# Fitting a nanobody to a response regulator domain

A surface that mixes oily and acidic side chains poses a chemical problem. A binder has to cover the oily groups, yet a carboxylate that loses its water needs a polar partner in return. The target here, a response regulatory domain-containing protein from Alphaproteobacteria, offers such a surface to a nanobody.

Target sequence: MESIDLAQRRILVVEDEPLLAFDIIEQIEAHNGVALGPVTTLEAGLKALSEMHPDAAIINIHLGPKLVYELADRLLDQEVPFIFASSELRQDIPDRYNSVPLHAKPIDMVKAAAGLMKHGAAQAGE

Starting nanobody: QVQLQESGGGLVQAGGSLRLSCAASGNISSNTVMGWYRQAPGKEREFVAAIRGEGRTRYADSVKGRFTISRDNAKNTVYLQMNSLKPEDTAVYYCASGLGSYWGQGTQVTVSS

Folding the sequences together gives this model.
């Protein structure tokens, strides 16, 4: 399988480095997804989650002086699938996110797509 | 390692035009995202424009329609054509690469009224 099809899924991008965000967005669109954002702060991410109703999210852990974890908790609570795009080590990420895929940047959308499809409410435990 | 060198800044009257250049050297592929940021005194650095390999582009809303980013892969050079310049475009303009967050030293653009 040389490529994947994101099937018009609306994917929220939370990344404060604009060139990295642009790369993620271009990969989403190149694979038939719909990029939401990018948003660059925790507050903007929380607002986007509540107002845009994304199907999935790709989130950086460090957003300026803040960490993304309040947004990550909301995504878990709402059963919106998401992945971390970060240079953090798994051991440095809170245990409650052990089931959340961690991808190094730059993102390879072909490898990341499975994590964006597996963590919704309809896909529990899968 | 990537090295980025900006040129083309200067003083220009409002309504005028400038073309910035960013020459890239080192291990950079034609598919690398490159772009421009700017920083005015006392403000945070802000995104201006980006281009990826095949010429796909993205612009900040404040410059859409006035600025055009382009790329010459044979020369490993990215350009920013800035038209209809306004005093609020006054800033140091930085070239940046998406690989490893490489930055140039910046070139000053000053738009006088």
């Amino acid at each position: 399988m040389e490529s994947i099809d994101l099937a018009q899924r609306r994917i929220l991008v939370v990344e404060d480095e604009p060139l990295l965000a642009f790369d993620i967005i271009e990969q989403i669109e190149a694979h038939n997804g719909v990029a939401l954002g990018p948003v660059t702060t925790l507050e903007a991410g929380l607002k986007a989650l509540s107002e845009m109703h994304p199907d999935a999210a790709i989130i950086n852990i460090h957003l300026g002086p803040k960490l993304v974890y309040e947004l990550a908790d909301r995504l878990l609570d709402q059963e919106v699938p998401f992945i971390f795009a970060s240079s953090e080590l798994r051991q440095d990420i809170p245990d409650r996110y052990n089931s959340v895929p961690l991808h190094a940047k730059p993102i390879d959308m072909v490898k990341a797509a499975a994590g964006l499809m597996k963590h919704g409410a309809a896909q529990a435990g899968e | 390692q990537v090295q980025l060198q900006e040129s083309g800044g200067g003083l220009v009257q409002a309504g005028g035009s400038l073309r910035l250049s960013c020459a890239a050297s080192g291990n950079i592929s034609s598919n690398t995202v490159m772009g421009w940021y700017r920083q005015a005194p006392g403000k945070e650095r802000e995104f201006v424009a980006a281009i990826r390999g095949e010429g796909r582009t993205r612009y900040a809303d404040s410059v859409k329609g006035r600025f055009t980013i382009s790329r010459d892969n044979a020369k490993n050079t990215v350009y920013l054509q800035m038209n209809s310049l306004k005093p609020e475009d006054t800033a140091v303009y930085y070239c940046a690469s998406g690989l490893g967050s490489y930055w140039g030293q910046g070139t000053q653009v000053t738009v006088s009224s």

Every structure and binding effect described here is a computed prediction, and nothing has been measured. Residues are numbered sequentially along each chain, without an antibody numbering scheme.

The site centres on a target helix carrying nonpolar P18, L19, L20 and F22 alongside D23, E26 and Q27, with E17 and P106 in loops. At the start, the nanobody's framework residues Y37 and F47 meet the E17 to L19 stretch, while its CDR1 and CDR2 loops cover the helix. Each mutant is compared with the parent, meaning the best design so far. All mutations are in the nanobody.

## The loops around the helix

What does R56H do in CDR2?

Prediction: The mutant ranks about level with the parent, which stays. R56 lies against target E26 and forms a salt bridge with it. Histidine keeps the contact and offers a hydrogen bond instead, which suggests that a full positive charge is dispensable here.

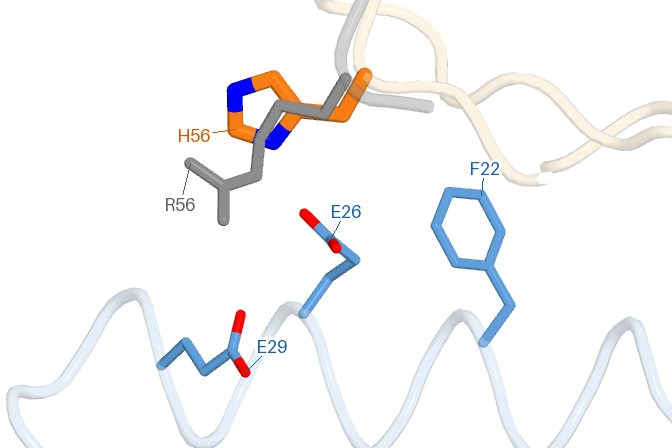
R56H near target F22, E26 and E29, with the old side chain gray, the new one orange and target residues blue. Here and below, any dashes link polar atoms that lie close in one sampled model; the text goes by what most predictions agree on, which may be fewer bonds.

How does S97L fare in CDR3?

Prediction: Computed binding goes down, and the mutation is dropped. S97 only grazes target L19. Leucine might seem a natural partner for another leucine, but the model finds no reliable placement for this mutant, so any crowding by the larger side chain remains a guess.

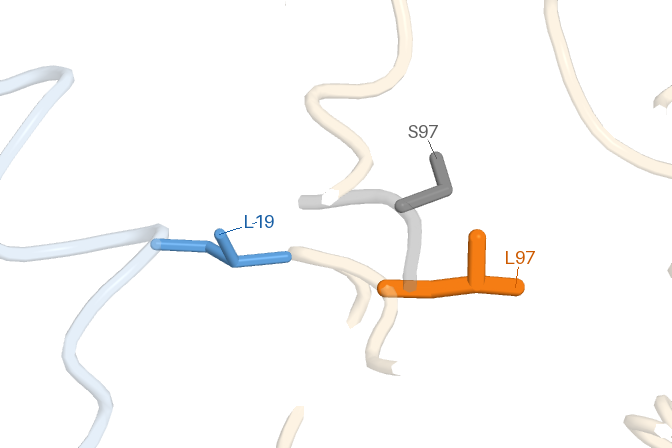
S97L beside target L19.

What follows from V33T in CDR1?

Prediction: The mutant is less likely to bind, by the model, and the parent stays. V33 rests on target L19, F22 and D23. Threonine has a similar shape, with a hydroxyl replacing one methyl. Losing nonpolar surface may matter, but the complex is too uncertain to show it.

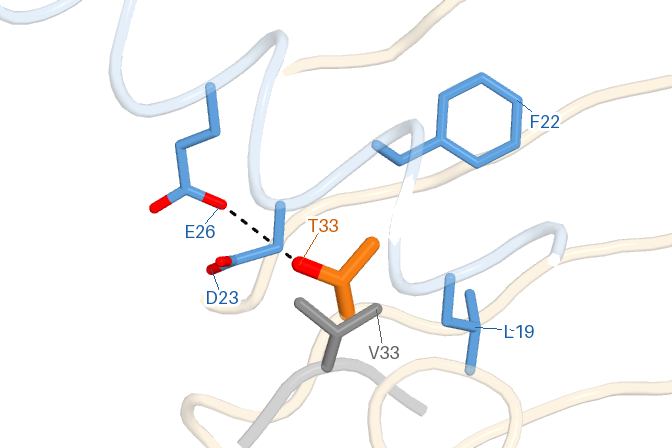
V33T with target L19, F22, D23 and E26.

What is the effect of G55D in CDR2?

Prediction: This mutant ranks higher and becomes the parent. Neither glycine nor aspartate makes a lasting contact with the target, so contacts do not explain the gain. An effect on the loop's shape or flexibility is possible.

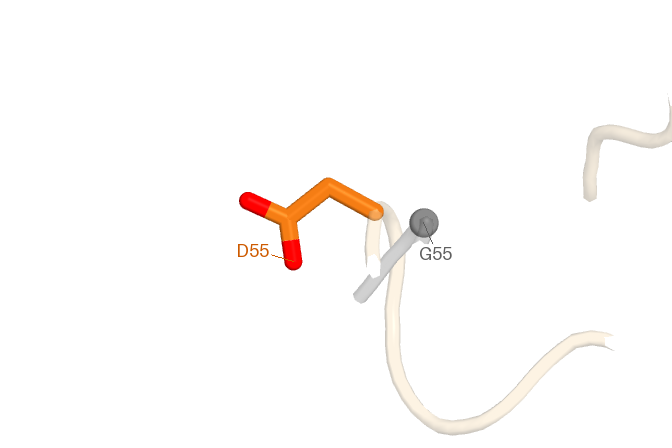
G55D, with no target residue close enough to be drawn.

With D55 in place, how does R56K compare?

Prediction: Computed binding is essentially unchanged, so arginine stays. In this parent, R56 forms salt bridges with target E26 and E29. Lysine still lies against E26 but makes neither bridge. As with histidine, the result suggests that these ion pairs add little, perhaps because water competes for them.

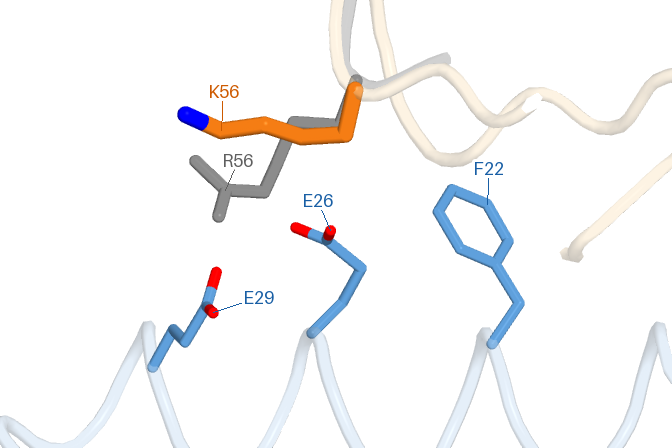
R56K near target F22, E26 and E29.

What happens with G35R in CDR1?

Prediction: The mutant ranks far lower and is discarded. G35 makes only glancing contact with target L19, and the arginine version has no dependable modelled complex. A plausible reading is that glycine leaves room for L19, which a long, charged side chain would take away.

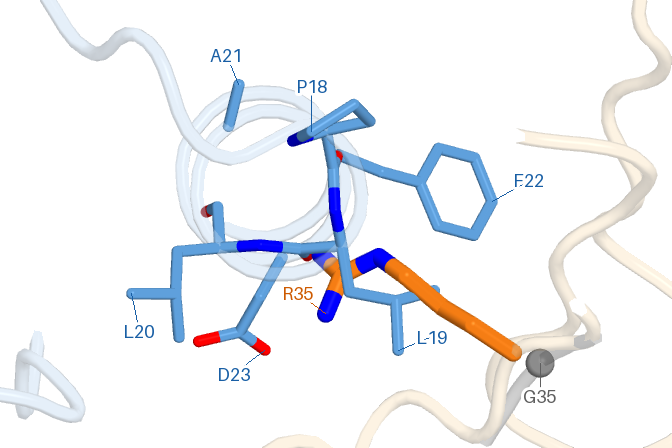
G35R laid onto the earlier design's pose, with target P18, L19, L20, A21, F22 and D23.

Where does V33W leave the design?

Prediction: It ranks worse, and valine stays. The model cannot settle on a binding arrangement with tryptophan. Since valine already touches target L19, F22 and D23, the large indole ring may simply not fit among them.

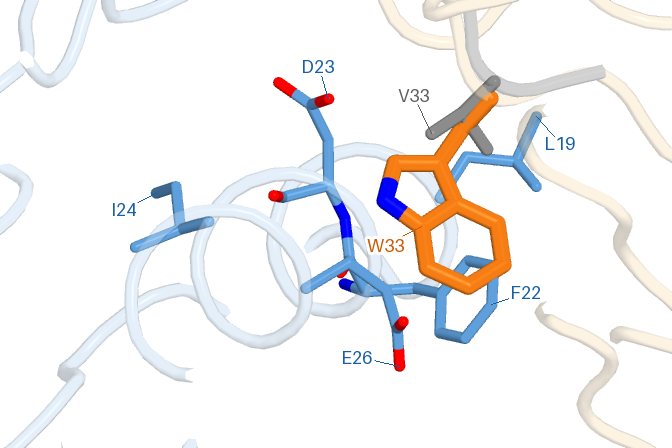
V33W laid onto the earlier design's pose, with target L19, F22, D23, I24 and E26.

## The leucine pair and F22

What does G98V bring to CDR3?

Prediction: Computed binding goes up sharply, and the parent now carries G55D/G98V. G98 only brushes target L19, L20 and P106, whereas valine packs against both leucines. The nanobody's L99 loses its contact with P106, but covering the leucine pair with a branched nonpolar group appears to be worth much more.

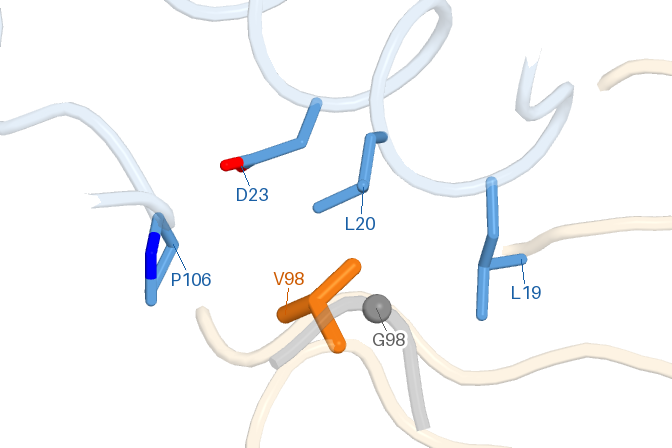
G98V with target L19, L20, D23 and P106.

How does the design respond to A50K in CDR2?

Prediction: It is far less likely to bind, by the model, so alanine stays. A50 sits against target F22. Lysine touches L19 and F22 and forms a salt bridge with E26. The nanobody's F47 also gains contact with F22, and its R52 gains a bridge to E26.

However, nanobody V33 and R52 both lose their hold on F22, and R52 stops packing against E26. The new ion pairs apparently cannot repay the disturbed fit around the aromatic ring.

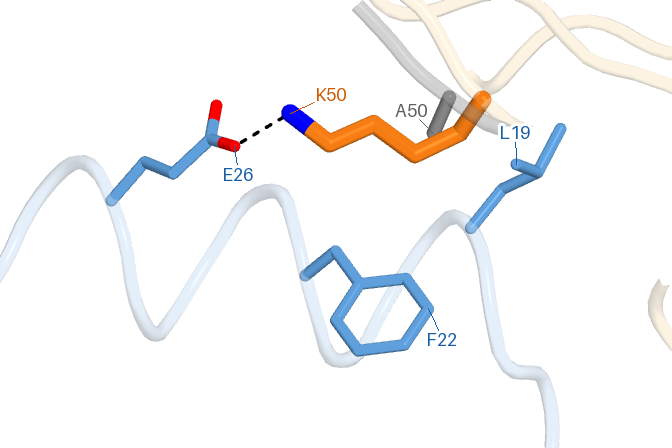
A50K with target L19, F22 and E26.

What comes of V33I in CDR1?

Prediction: Computed binding drops steeply, and the mutation is rejected. Isoleucine touches the same target residues as valine, L19, F22 and D23, so the contacts do not account for the loss. Taken with tryptophan, it suggests a space too tight for even one extra carbon.

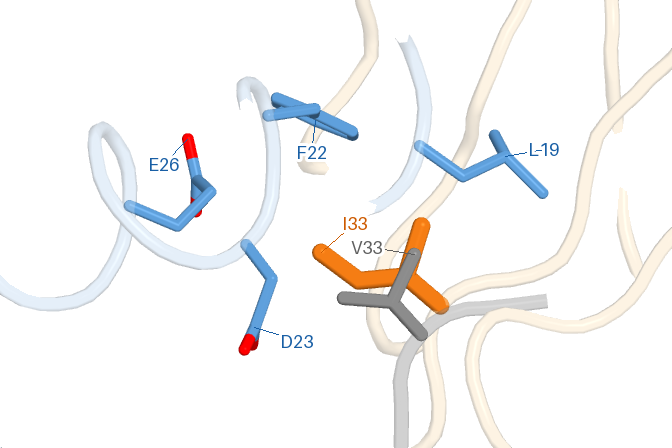
V33I with target L19, F22, D23 and E26.

## The margins of the interface

How does M34W fare in CDR1?

Prediction: The mutant ranks lower, and methionine stays. Both residues have only marginal contact with target L19. This position usually points into a nanobody's core, so tryptophan may disturb the support for CDR1, although the contacts give no evidence of that.

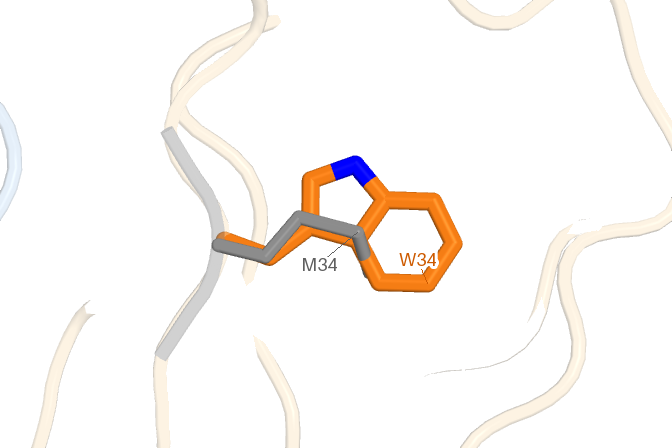
M34W, with no target residue close enough to be drawn.

What does S97V do in CDR3?

Prediction: Computed binding goes down, leaving the parent as it is. Valine, like serine, only skims target L19. It adds nonpolar bulk without finding more target surface to cover, unlike the valine next door at position 98.

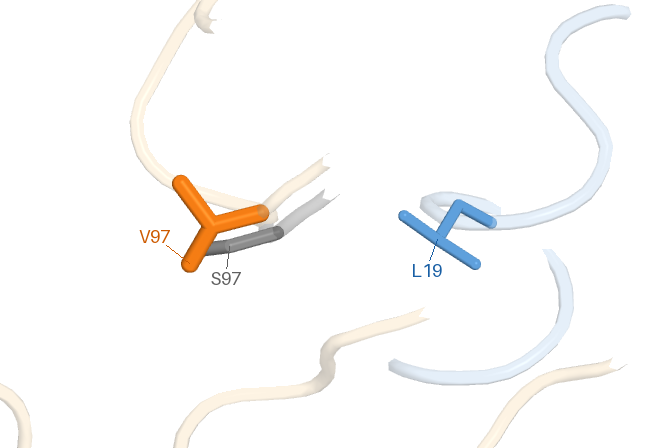
S97V beside target L19.

And what of S97D?

Prediction: This mutant also ranks worse and is set aside. Aspartate has the same faint contact with target L19. Leucine, valine and aspartate differ in polarity but are all larger than serine, so a need for a small residue is the simplest inference.

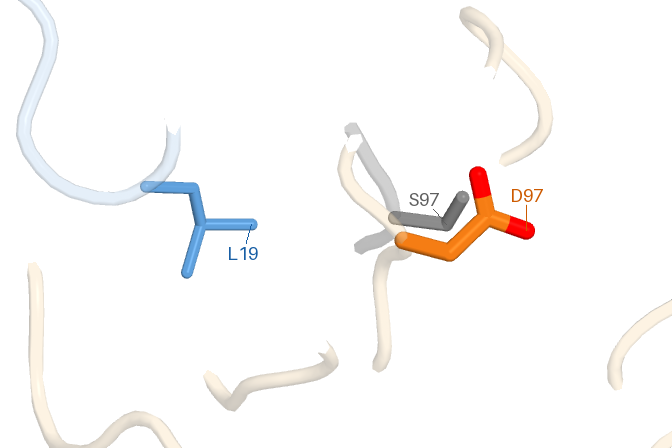
S97D beside target L19.

What is the effect of T57I in CDR2?

Prediction: The ranking hardly moves, and threonine stays. Both side chains are at the fringe of target F22. Making this position more hydrophobic creates no new packing, which probably explains the indifference.

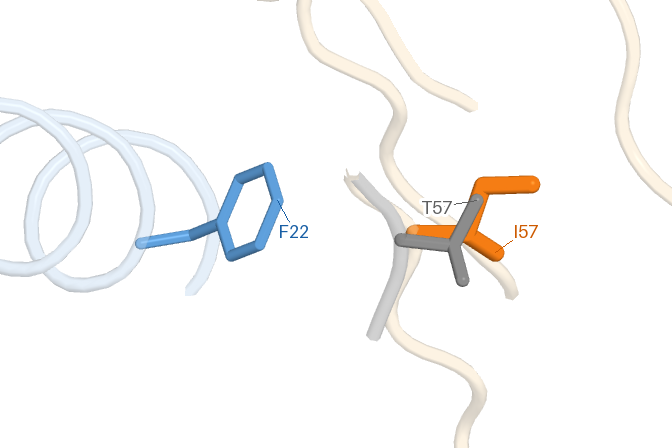
T57I beside target F22.

How does I51V compare, in the same loop?

Prediction: The mutant is about as likely to bind as the parent, by the model, and is not carried forward. Isoleucine and valine each make only slight contact with target F22, so the missing carbon seems to have no role at the interface.

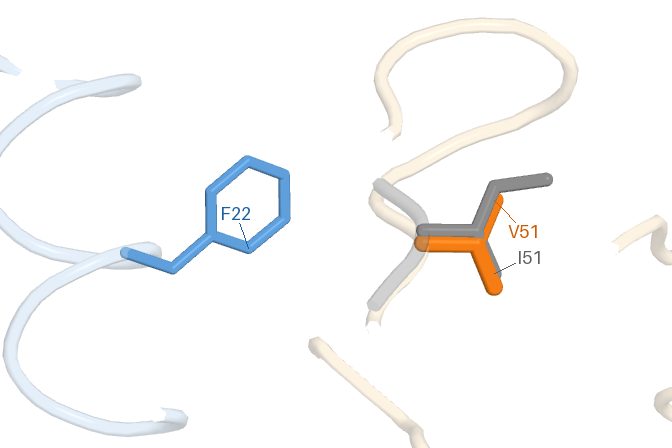
I51V beside target F22.

## Along the helix from L19 to Q27

What follows from V98A in CDR3?

Prediction: Computed binding falls, so valine stays. Its packing against target L19 and L20 dwindles to a light touch with alanine. The nanobody's L99 regains target P106, while its R52 loses F22. Alanine thus resembles the original glycine, supporting the idea that this position needs enough bulk to reach the leucines.

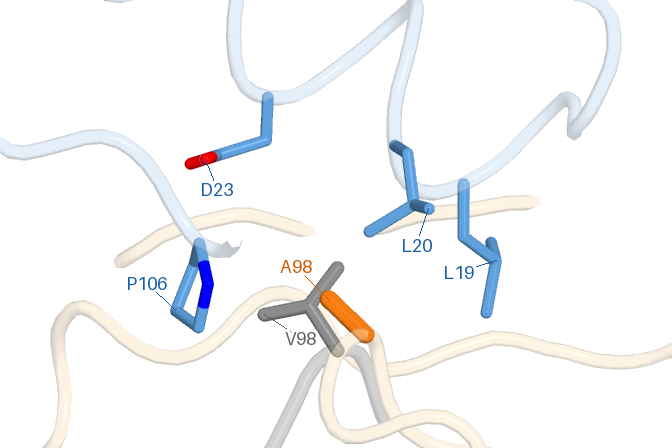
V98A with target L19, L20, D23 and P106.

What does V33T do in the G55D/G98V parent?

Prediction: The mutant ranks better and becomes the parent. Threonine keeps valine's contacts with target L19, F22 and D23 and adds a hydrogen bond to D23. The nanobody's R52 also gains contact with Q27. A hydroxyl suits this boundary between oily and acidic surface.

The same mutation ranks worse in the starting design. Perhaps V98 steadies the complex enough for the hydrogen bond to pay off, but D55 has also arrived since then, and no mutant separates their influence on threonine.

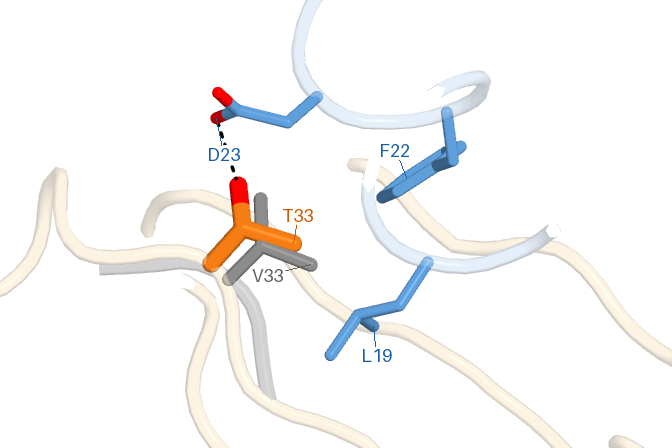
V33T with target L19, F22 and D23.

What happens with R52D in CDR2?

Prediction: Computed binding goes down a long way, and arginine stays. R52 lies along target F22, E26 and Q27 and forms a salt bridge with D23. Aspartate keeps only the F22 contact and puts a negative charge near E26. Lost packing, the lost bridge and repulsion probably all contribute.

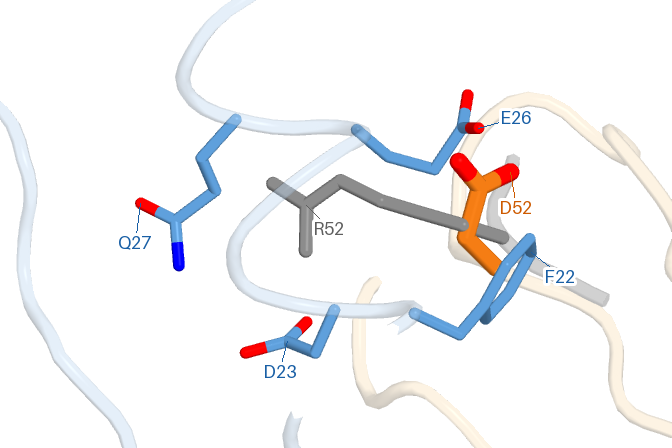
R52D with target F22, D23, E26 and Q27.

## What this target wants from a binder

The best design is V33T/G55D/G98V. It ranks far higher than the starting nanobody, and the model is confident about its interface.

Its sequence: QVQLQESGGGLVQAGGSLRLSCAASGNISSNTTMGWYRQAPGKEREFVAAIRGEDRTRYADSVKGRFTISRDNAKNTVYLQMNSLKPEDTAVYYCASVLGSYWGQGTQVTVSS

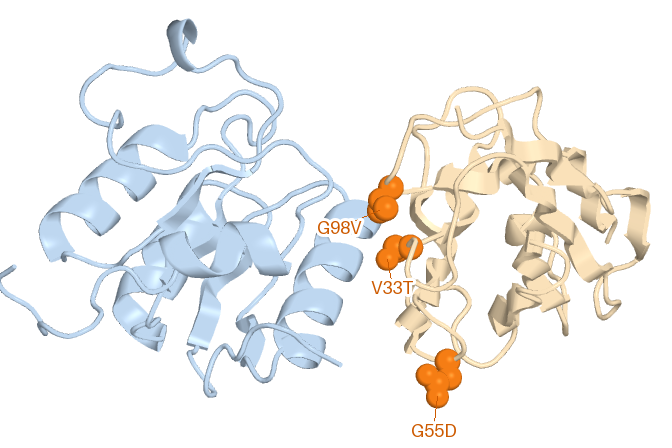
The whole final complex, with the target pale blue, the nanobody pale orange and the side chains that differ from the start as orange spheres.

The predictions favor compact side chains fitted closely to the nonpolar face of the helix. Nanobody V98 covers target L19 and L20 and, in this design, also reaches D23 and P106. With V98 and D55 present, threonine is preferred at position 33, where it packs on L19 and F22 and hydrogen bonds to D23. Small A50 leaves room for target F22.

On the acidic side, the predictions favor the long, positive R52, paired with target D23. Position 56 accepts arginine, histidine or lysine against E26, and D55 helps for reasons the contacts do not reveal. Nanobody Y37 hydrogen bonds to target E17 and the L19 backbone, F47 covers P18, and R58 rests on F22, though no mutant tests these three.

The changes to avoid, by the model, are extra bulk at positions 33, 34 and 97, long positive side chains at 35 and 50, shrinking V98, and a negative charge at 52. An added salt bridge is no guarantee of better predicted binding when it comes at the expense of the fit around target F22.